# Fitting a nanobody to the strands of NapD

The site on NapD, a chaperone from Hyphomicrobiales, poses a mixed chemical problem. Its strands display hydrophobic side chains among charged ones, so a binder must cover greasy surface while finding partners for the polar groups it takes out of water.

Target sequence: MMNVCGVLVHARPDRVNSVEAMLAEIPGVETHGQSDNARLVVTIEDTETMSAMDAMSAVNRTDGVVATALVYHEMEPDLDAQTSATEEKPC

Starting nanobody: QVQLVESGGGLVQPGGSLRLSCAASRSISSFFLVGWYRQAPGKERESVASHVLDDGPFYADSVKGRFTISRDNAKNTVYLQMNSLKPEDTAVYYCTTLGRGEGGKSWGQGTQVTVSS

The predicted pose of the binder on its target:
Amino acid sequence: MMNVCGVLVHARPDRVNSVEAMLAEIPGVETHGQSDNARLVVTIEDTETMSAMDAMSAVNRTDGVVATALVYHEMEPDLDAQTSATEEKPC
Amino acid sequence: QVQLVESGGGLVQPGGSLRLSCAASRSISSFFLVGWYRQAPGKERESVASHVLDDGPFYADSVKGRFTISRDNAKNTVYLQMNSLKPEDTAVYYCTTLGRGEGGKSWGQGTQVTVSS
């Protein structure tokens, strides 16, 4: 069982396709399509090479991303992603 | 644990239409995401269409305007209406869900769609 975060990504309208392509290259990130108002839905999970937290940071820094919102967190909702940097965290 | 059963695949000529169905063992209205993936031989799987809670539908760029995702909450069923089918749409199509405290993603066993002249 893997921890999975659902993230809504708002991209610049003229950059949605390039943003989607760049996000899909980030380890642990899967894209789930585009809306008609320049939003993308992605899921982010831990991988051997990149934590979900690092992947989320990479998503936020991607050229053309205007904003992100964490809209879903499956695992153990009472475990805050901000509690400890040294422990394996759900997203 | 949710069980998903896909149906509706088949062989169709280019330009044709198919409607896929995915029956879920639980209410689908509470999942964060319900949607469709596809995987062609020798390729990585790709998301095709997703329904995210009360937001509008999300589609892969390659299927926009041709595919429509919908749901019937009373029947716990998600549909994918596929129009104007092309040979590159040939793949196994999987229904997927995420959410409701079950951890990770769930998906069914898939249904084959073949578009060939």

All structures and outcomes here are computed predictions rather than measurements. Residues are numbered sequentially along each chain, not by an antibody scheme. Every substitution is made in the binder, on the running best, which is initially the starting nanobody.

## 1. Phe58 to Tyr

Phe58 in CDR2 lies against target Leu8, Gly33 to Ser35, and Arg39 to Val41. Is predicted binding diminished in the Tyr mutant?

Result: No, it is about the same, and Phe stays. Tyr covers the same residues, suggesting that the ring does the work and the hydroxyl adds little.

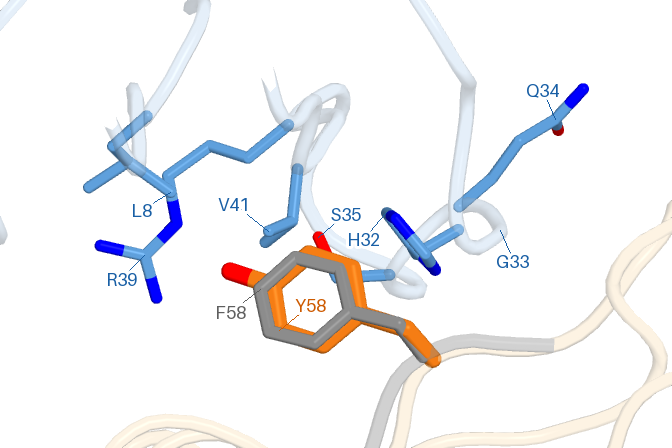
Phe58 to Tyr, with the old side chain gray, the new one orange, and target residues including Leu8, Gln34 and Arg39 blue. These views use one predicted model apiece and draw its polar contacts as dashes; a bond that most other predictions lack is treated as absent in the text.

## 2. Phe32 to Ile

Phe32 in CDR1 rests on target Gly6, Val71 and Tyr72. Can Ile be regarded as beneficial here?

Result: No, it is predicted to be detrimental. The mutant cannot be placed reliably on NapD. Glycine has no side chain, so target Gly6 may leave a hollow that a broad ring fills better than a branched chain.

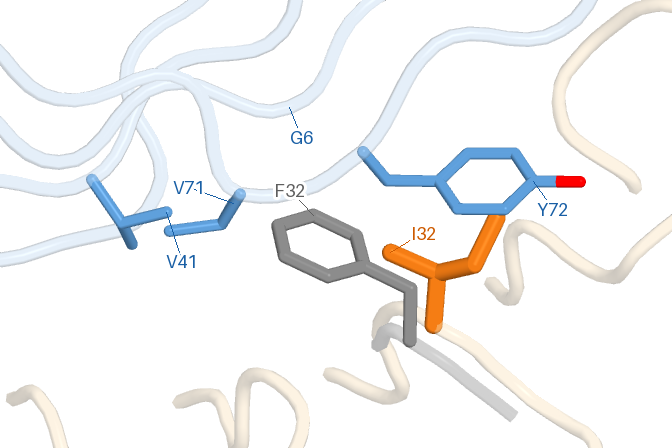
Phe32 to Ile, with target Gly6, Val41, Val71 and Tyr72.

## 3. Ser50 to Arg

Ser50 in CDR2 hydrogen-bonds to the backbone of target His32. How would binding shift if the binder took on Arg?

Result: It is predicted to weaken greatly, and no dependable binding arrangement emerges. Arg is probably too long for a spot where a small hydroxyl meets the target's backbone.

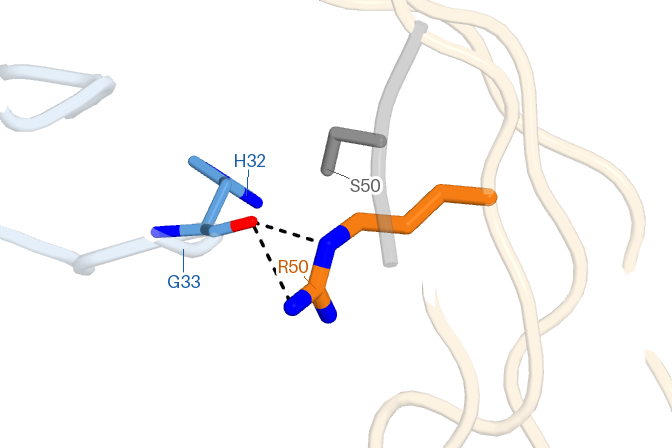
Ser50 to Arg, with target His32 and Gly33.

## 4. Phe32 to Tyr

This substitution adds a hydroxyl to the ring touching target Gly6, Val71 and Tyr72. If built, would the mutant beat the running best?

Result: Probably not; it is predicted to fall short. Tyr keeps target Val71 and Tyr72 but loses Gly6, perhaps because the hydroxyl is costly to bury and displaces the ring.

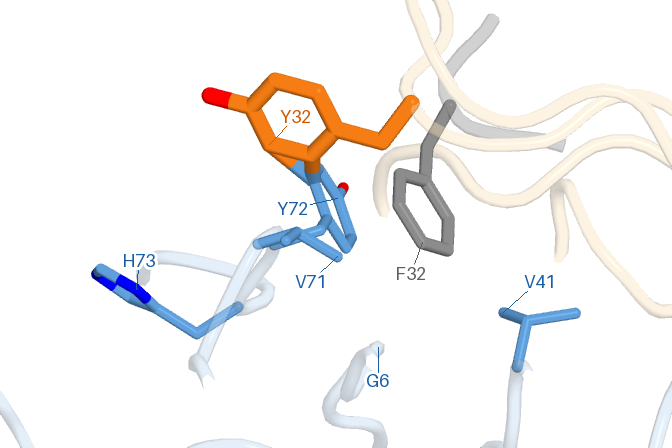
Phe32 to Tyr, with target Gly6, Val71 and Tyr72.

## 5. Asp55 to Glu

Asp55 in CDR2 forms a salt bridge with target Arg39. Does the binder bind better with Glu?

Result: Yes, predicted binding is better, and Glu55 joins the running best. Glu keeps the charge on a longer chain, yet only grazes target Leu8 and Arg39 in this model, so the contacts do not explain the gain.

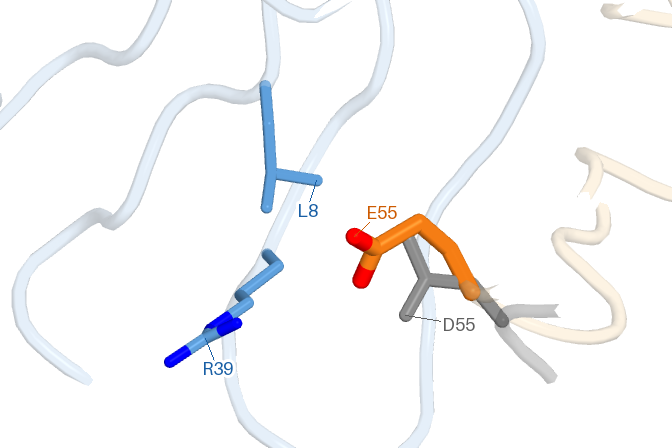
Asp55 to Glu, with target Leu8 and Arg39.

## 6. Arg100 to Lys

Arg100 in CDR3 only brushes target Tyr72. Is binding diminished in the Lys mutant?

Result: No, it is predicted to be much the same, and Arg stays. Lys makes equally faint contact, so the two positive side chains seem interchangeable.

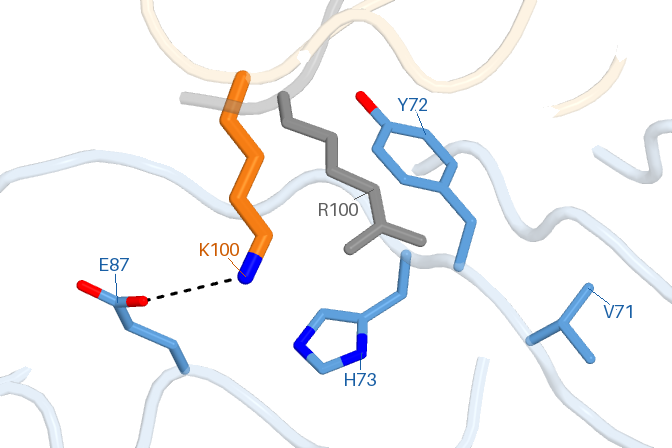
Arg100 to Lys, with target Val71, Tyr72 and His73.

## 7. Gly103 to Arg

Gly103 in CDR3 makes marginal contact with target Glu74. Can Arg be regarded as beneficial?

Result: No, the prediction is detrimental. Arg gains packing and a salt bridge with target Glu76, but binder Ser50 loses its bond to target His32, and binder Leu98 leaves target Val4. The new charge pair may pull the binder out of position.

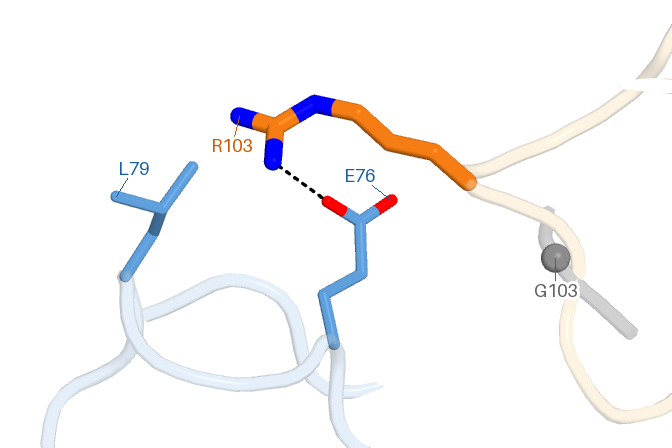
Gly103 to Arg, with the old binder laid onto the new pose beside target Glu76 and Leu79.

## 8. Tyr59 to Leu

Tyr59 in CDR2 shares a backbone-to-backbone hydrogen bond with target Gln34. How would binding shift with Leu?

Result: It is expected to weaken. The bond survives, leaving the loss unexplained by contacts. A ring here might help support the binder's own strand.

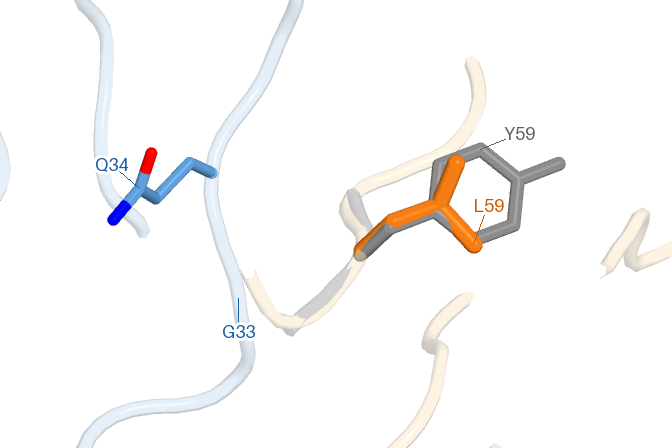
Tyr59 to Leu, with target Gly33 and Gln34.

## 9. Gly99 to Tyr

Gly99 in CDR3 makes a backbone hydrogen bond to target Tyr72. Would a Tyr mutant beat the running best?

Result: Probably not; its computed binding is worse. The bond disappears, the new residue merely skims target Tyr72 and Glu74, and binder Leu98 loses target Val4. The bulky ring likely distorts the loop.

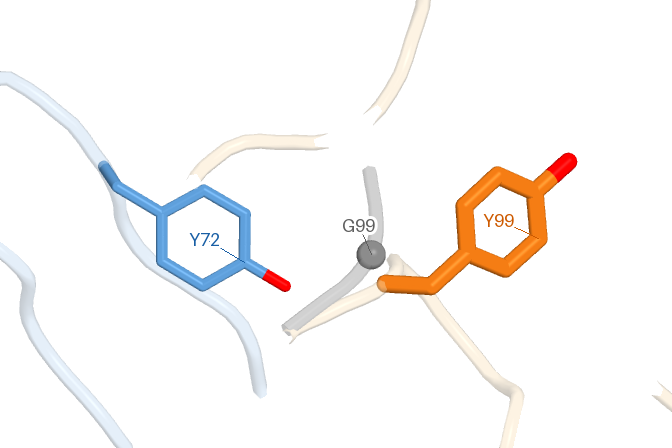
Gly99 to Tyr, with target Tyr72.

## 10. Gly104 to Asp

Gly104 in CDR3 lightly touches target Glu74 and Glu76. Does the binder bind better with Asp?

Result: No, about the same in the prediction, so Gly stays. Asp finds no lasting contact and may face solvent. Binder Tyr37 and Leu98 lose their packing against target His32 and Tyr72, respectively, without evident cost.

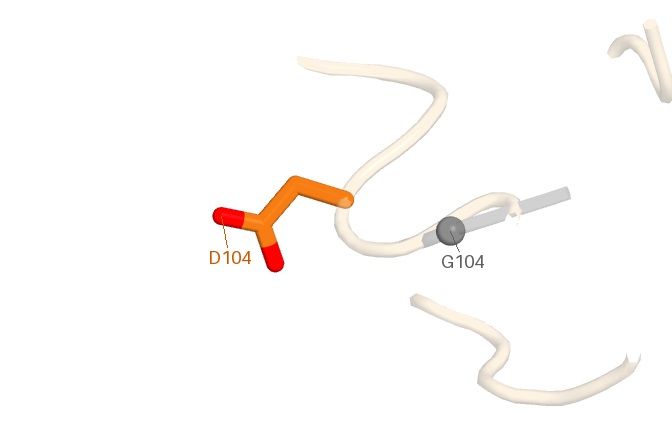
Gly104 to Asp, with the old binder laid onto the new pose and no target residue near enough to draw.

## 11. Phe32 to Tyr, alongside Glu55

With Glu55 in the binder, Phe32 still sits on target Gly6, Val71 and Tyr72. Is binding diminished by Tyr in this setting?

Result: Yes, predicted binding is greatly diminished. The new ring retains only target Tyr72, against which binder Leu98 no longer packs. Again, the hydroxyl seems poorly suited to this hollow.

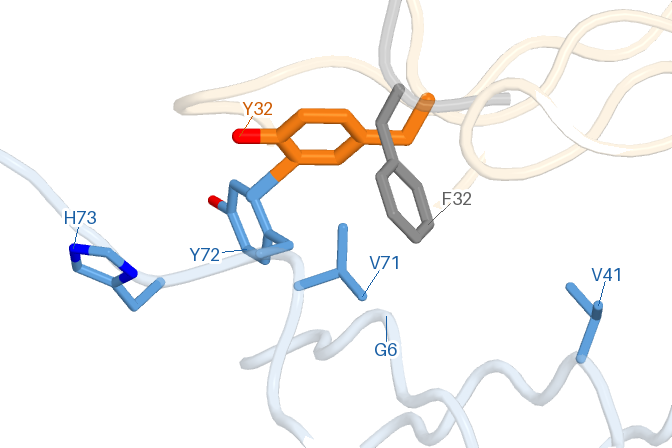
Phe32 to Tyr, with target Gly6, Val41, Val71 and Tyr72.

## 12. Phe32 to Trp

Trp puts a larger ring system where Phe32 meets target Gly6, Val71 and Tyr72. Can it be regarded as beneficial?

Result: Yes, it is predicted to be beneficial, and Trp32 is carried forward. It keeps those contacts and reaches target Val41 and Thr43, probably filling the hollow more completely. Binder Ser50 also gains packing against target His32, while binder Tyr37 loses it.

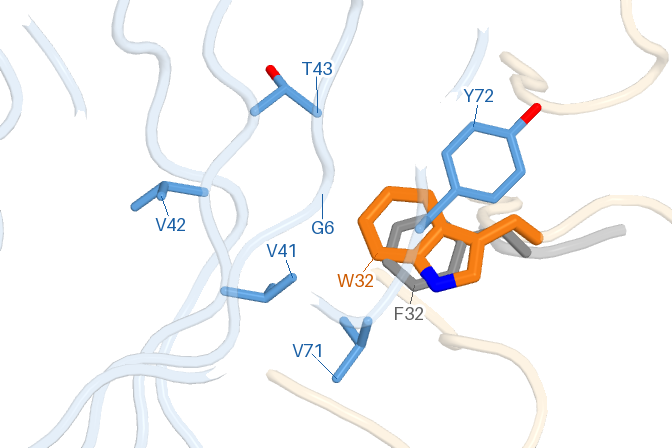
Phe32 to Trp, with target Gly6, Val41, Thr43, Val71 and Tyr72.

## 13. Tyr59 to His, Leu98 to Tyr, Gly101 to Arg, Glu102 to Leu

Tyr59 pairs with the backbone of target Gln34. In CDR3, Leu98 grazes target Val4, Thr43 and Glu74; Gly101 makes a backbone hydrogen bond to that glutamate, and Glu102 brushes it. How would binding shift with all four substitutions?

Result: It is predicted to shift little, and none is kept. His59 preserves the backbone pairing and Tyr98 settles against target Val4 and Thr43, while Arg101 and Leu102 only skim target Glu74. Binder Tyr37 regains packing with target His32, and binder Lys64 loses it with target Gln34. Gains and losses may cancel, but individual effects cannot be separated.

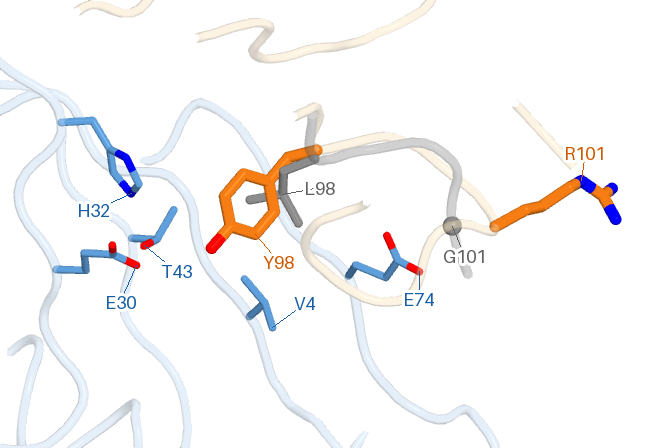
Leu98 to Tyr and Gly101 to Arg, with target Val4, Thr43 and Glu74.

## 14. Trp32 to Leu

Trp32 spans target Gly6, Val41, Thr43, Val71 and Tyr72. If built, would the Leu mutant beat the running best?

Result: No, it is predicted to fall far short, with no trustworthy placement on NapD. As with Ile, hydrophobicity without a broad ring appears insufficient.

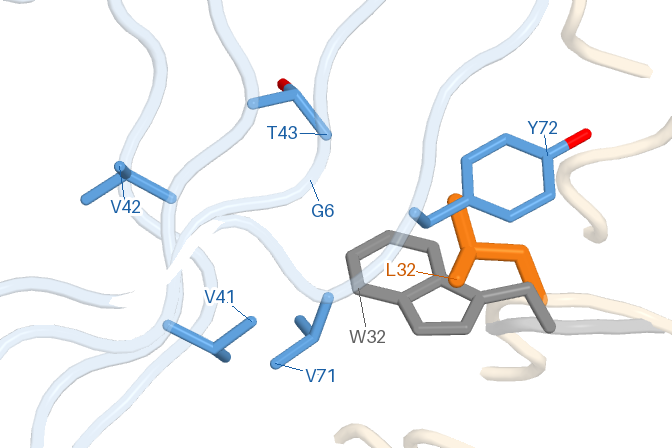
Trp32 to Leu, with the mutant laid onto the earlier pose beside target Gly6, Val41, Thr43 and Tyr72.

## 15. Gly99 to Ser, Arg100 to His, Gly103 to Pro, Lys105 to Leu

In CDR3, Gly99 and Arg100 lightly touch target Tyr72 and Glu74, Gly103 grazes target Glu74 and Glu76, and Lys105 forms a salt bridge with target Glu30. Does the binder bind better with these four substitutions?

Result: Yes, modelled binding is better, and all four enter the running best. Ser99 and His100 make backbone hydrogen bonds to target Tyr72; His100 also leans on that residue and hydrogen-bonds to target Glu74. Pro103 brushes target Val4 and Glu76, and Leu105 gives up the salt bridge for faint contact with target His32. Binder Tyr37 regains packing there, while binder Trp32 loses target Thr43. The loop may be better seated, though no single substitution can take the credit.

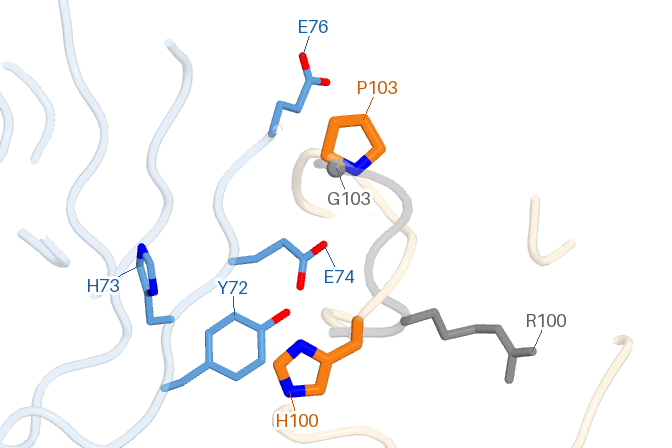
Arg100 to His and Gly103 to Pro, with target Tyr72, His73, Glu74 and Glu76.

## 16. Leu98 to Phe

Leu98 in CDR3 now nestles against target Val4 and Tyr72. Is binding diminished in the Phe mutant?

Result: Yes, predicted binding is diminished, so Leu stays. Phe keeps both contacts, and both it and binder Trp32 gain target Thr43. The contacts do not explain the loss: touching more of the target need not mean fitting it better.

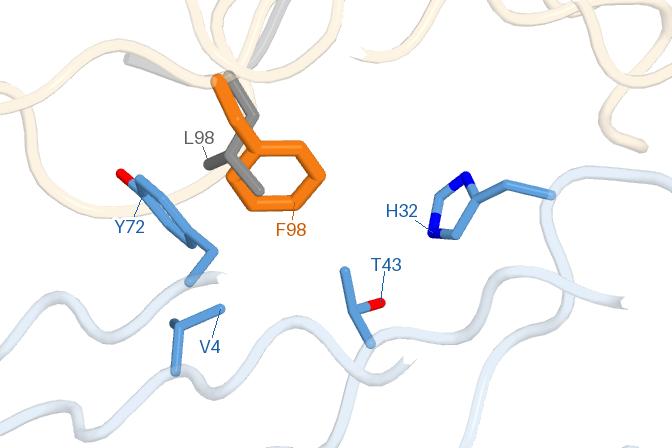
Leu98 to Phe, with target Val4, His32, Thr43 and Tyr72.

## What NapD wants from a binder

The overall best is mutant 15, predicted to bind far better than the start. It carries Trp32, Glu55, Ser99, His100, Pro103 and Leu105.

Final sequence: QVQLVESGGGLVQPGGSLRLSCAASRSISSFWLVGWYRQAPGKERESVASHVLDEGPFYADSVKGRFTISRDNAKNTVYLQMNSLKPEDTAVYYCTTLSHGEPGLSWGQGTQVTVSS

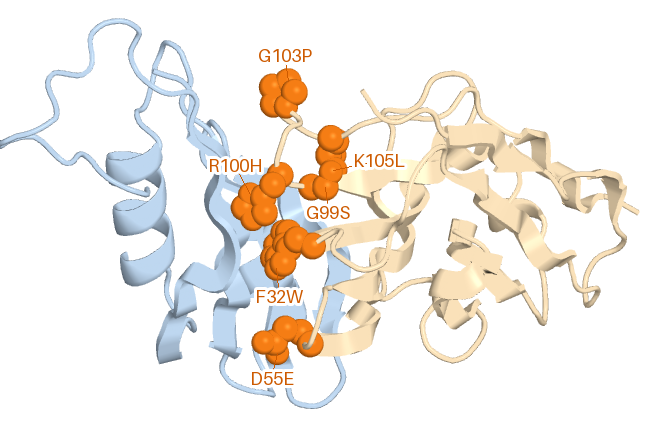
The final complex, with NapD pale blue, the binder pale orange, and side chains that differ from the start as orange spheres.

The predictions favor a broad aromatic side chain at binder position 32, preferably Trp, over target Gly6 and its neighbors. In CDR2, they favor small Ser50 at the backbone of target His32, Glu55 near target Arg39 (a salt bridge in the final model), Phe or Tyr at 58, and Tyr over Leu at 59. Framework Tyr37 supplies hydrogen bonds to target Glu30 and His32.

In CDR3, they favor Leu98 against target Val4 and Tyr72, followed by a loop that hydrogen-bonds to target Tyr72 and Glu74. Binder Ser99, His100, Pro103 and Leu105 are supported only as a set.

They disfavor Ile, Leu or Tyr at binder position 32, Arg at 50 or 103, Phe at 98 and Tyr at 99. An added salt bridge or a larger ring is best judged together with whatever it disturbs elsewhere.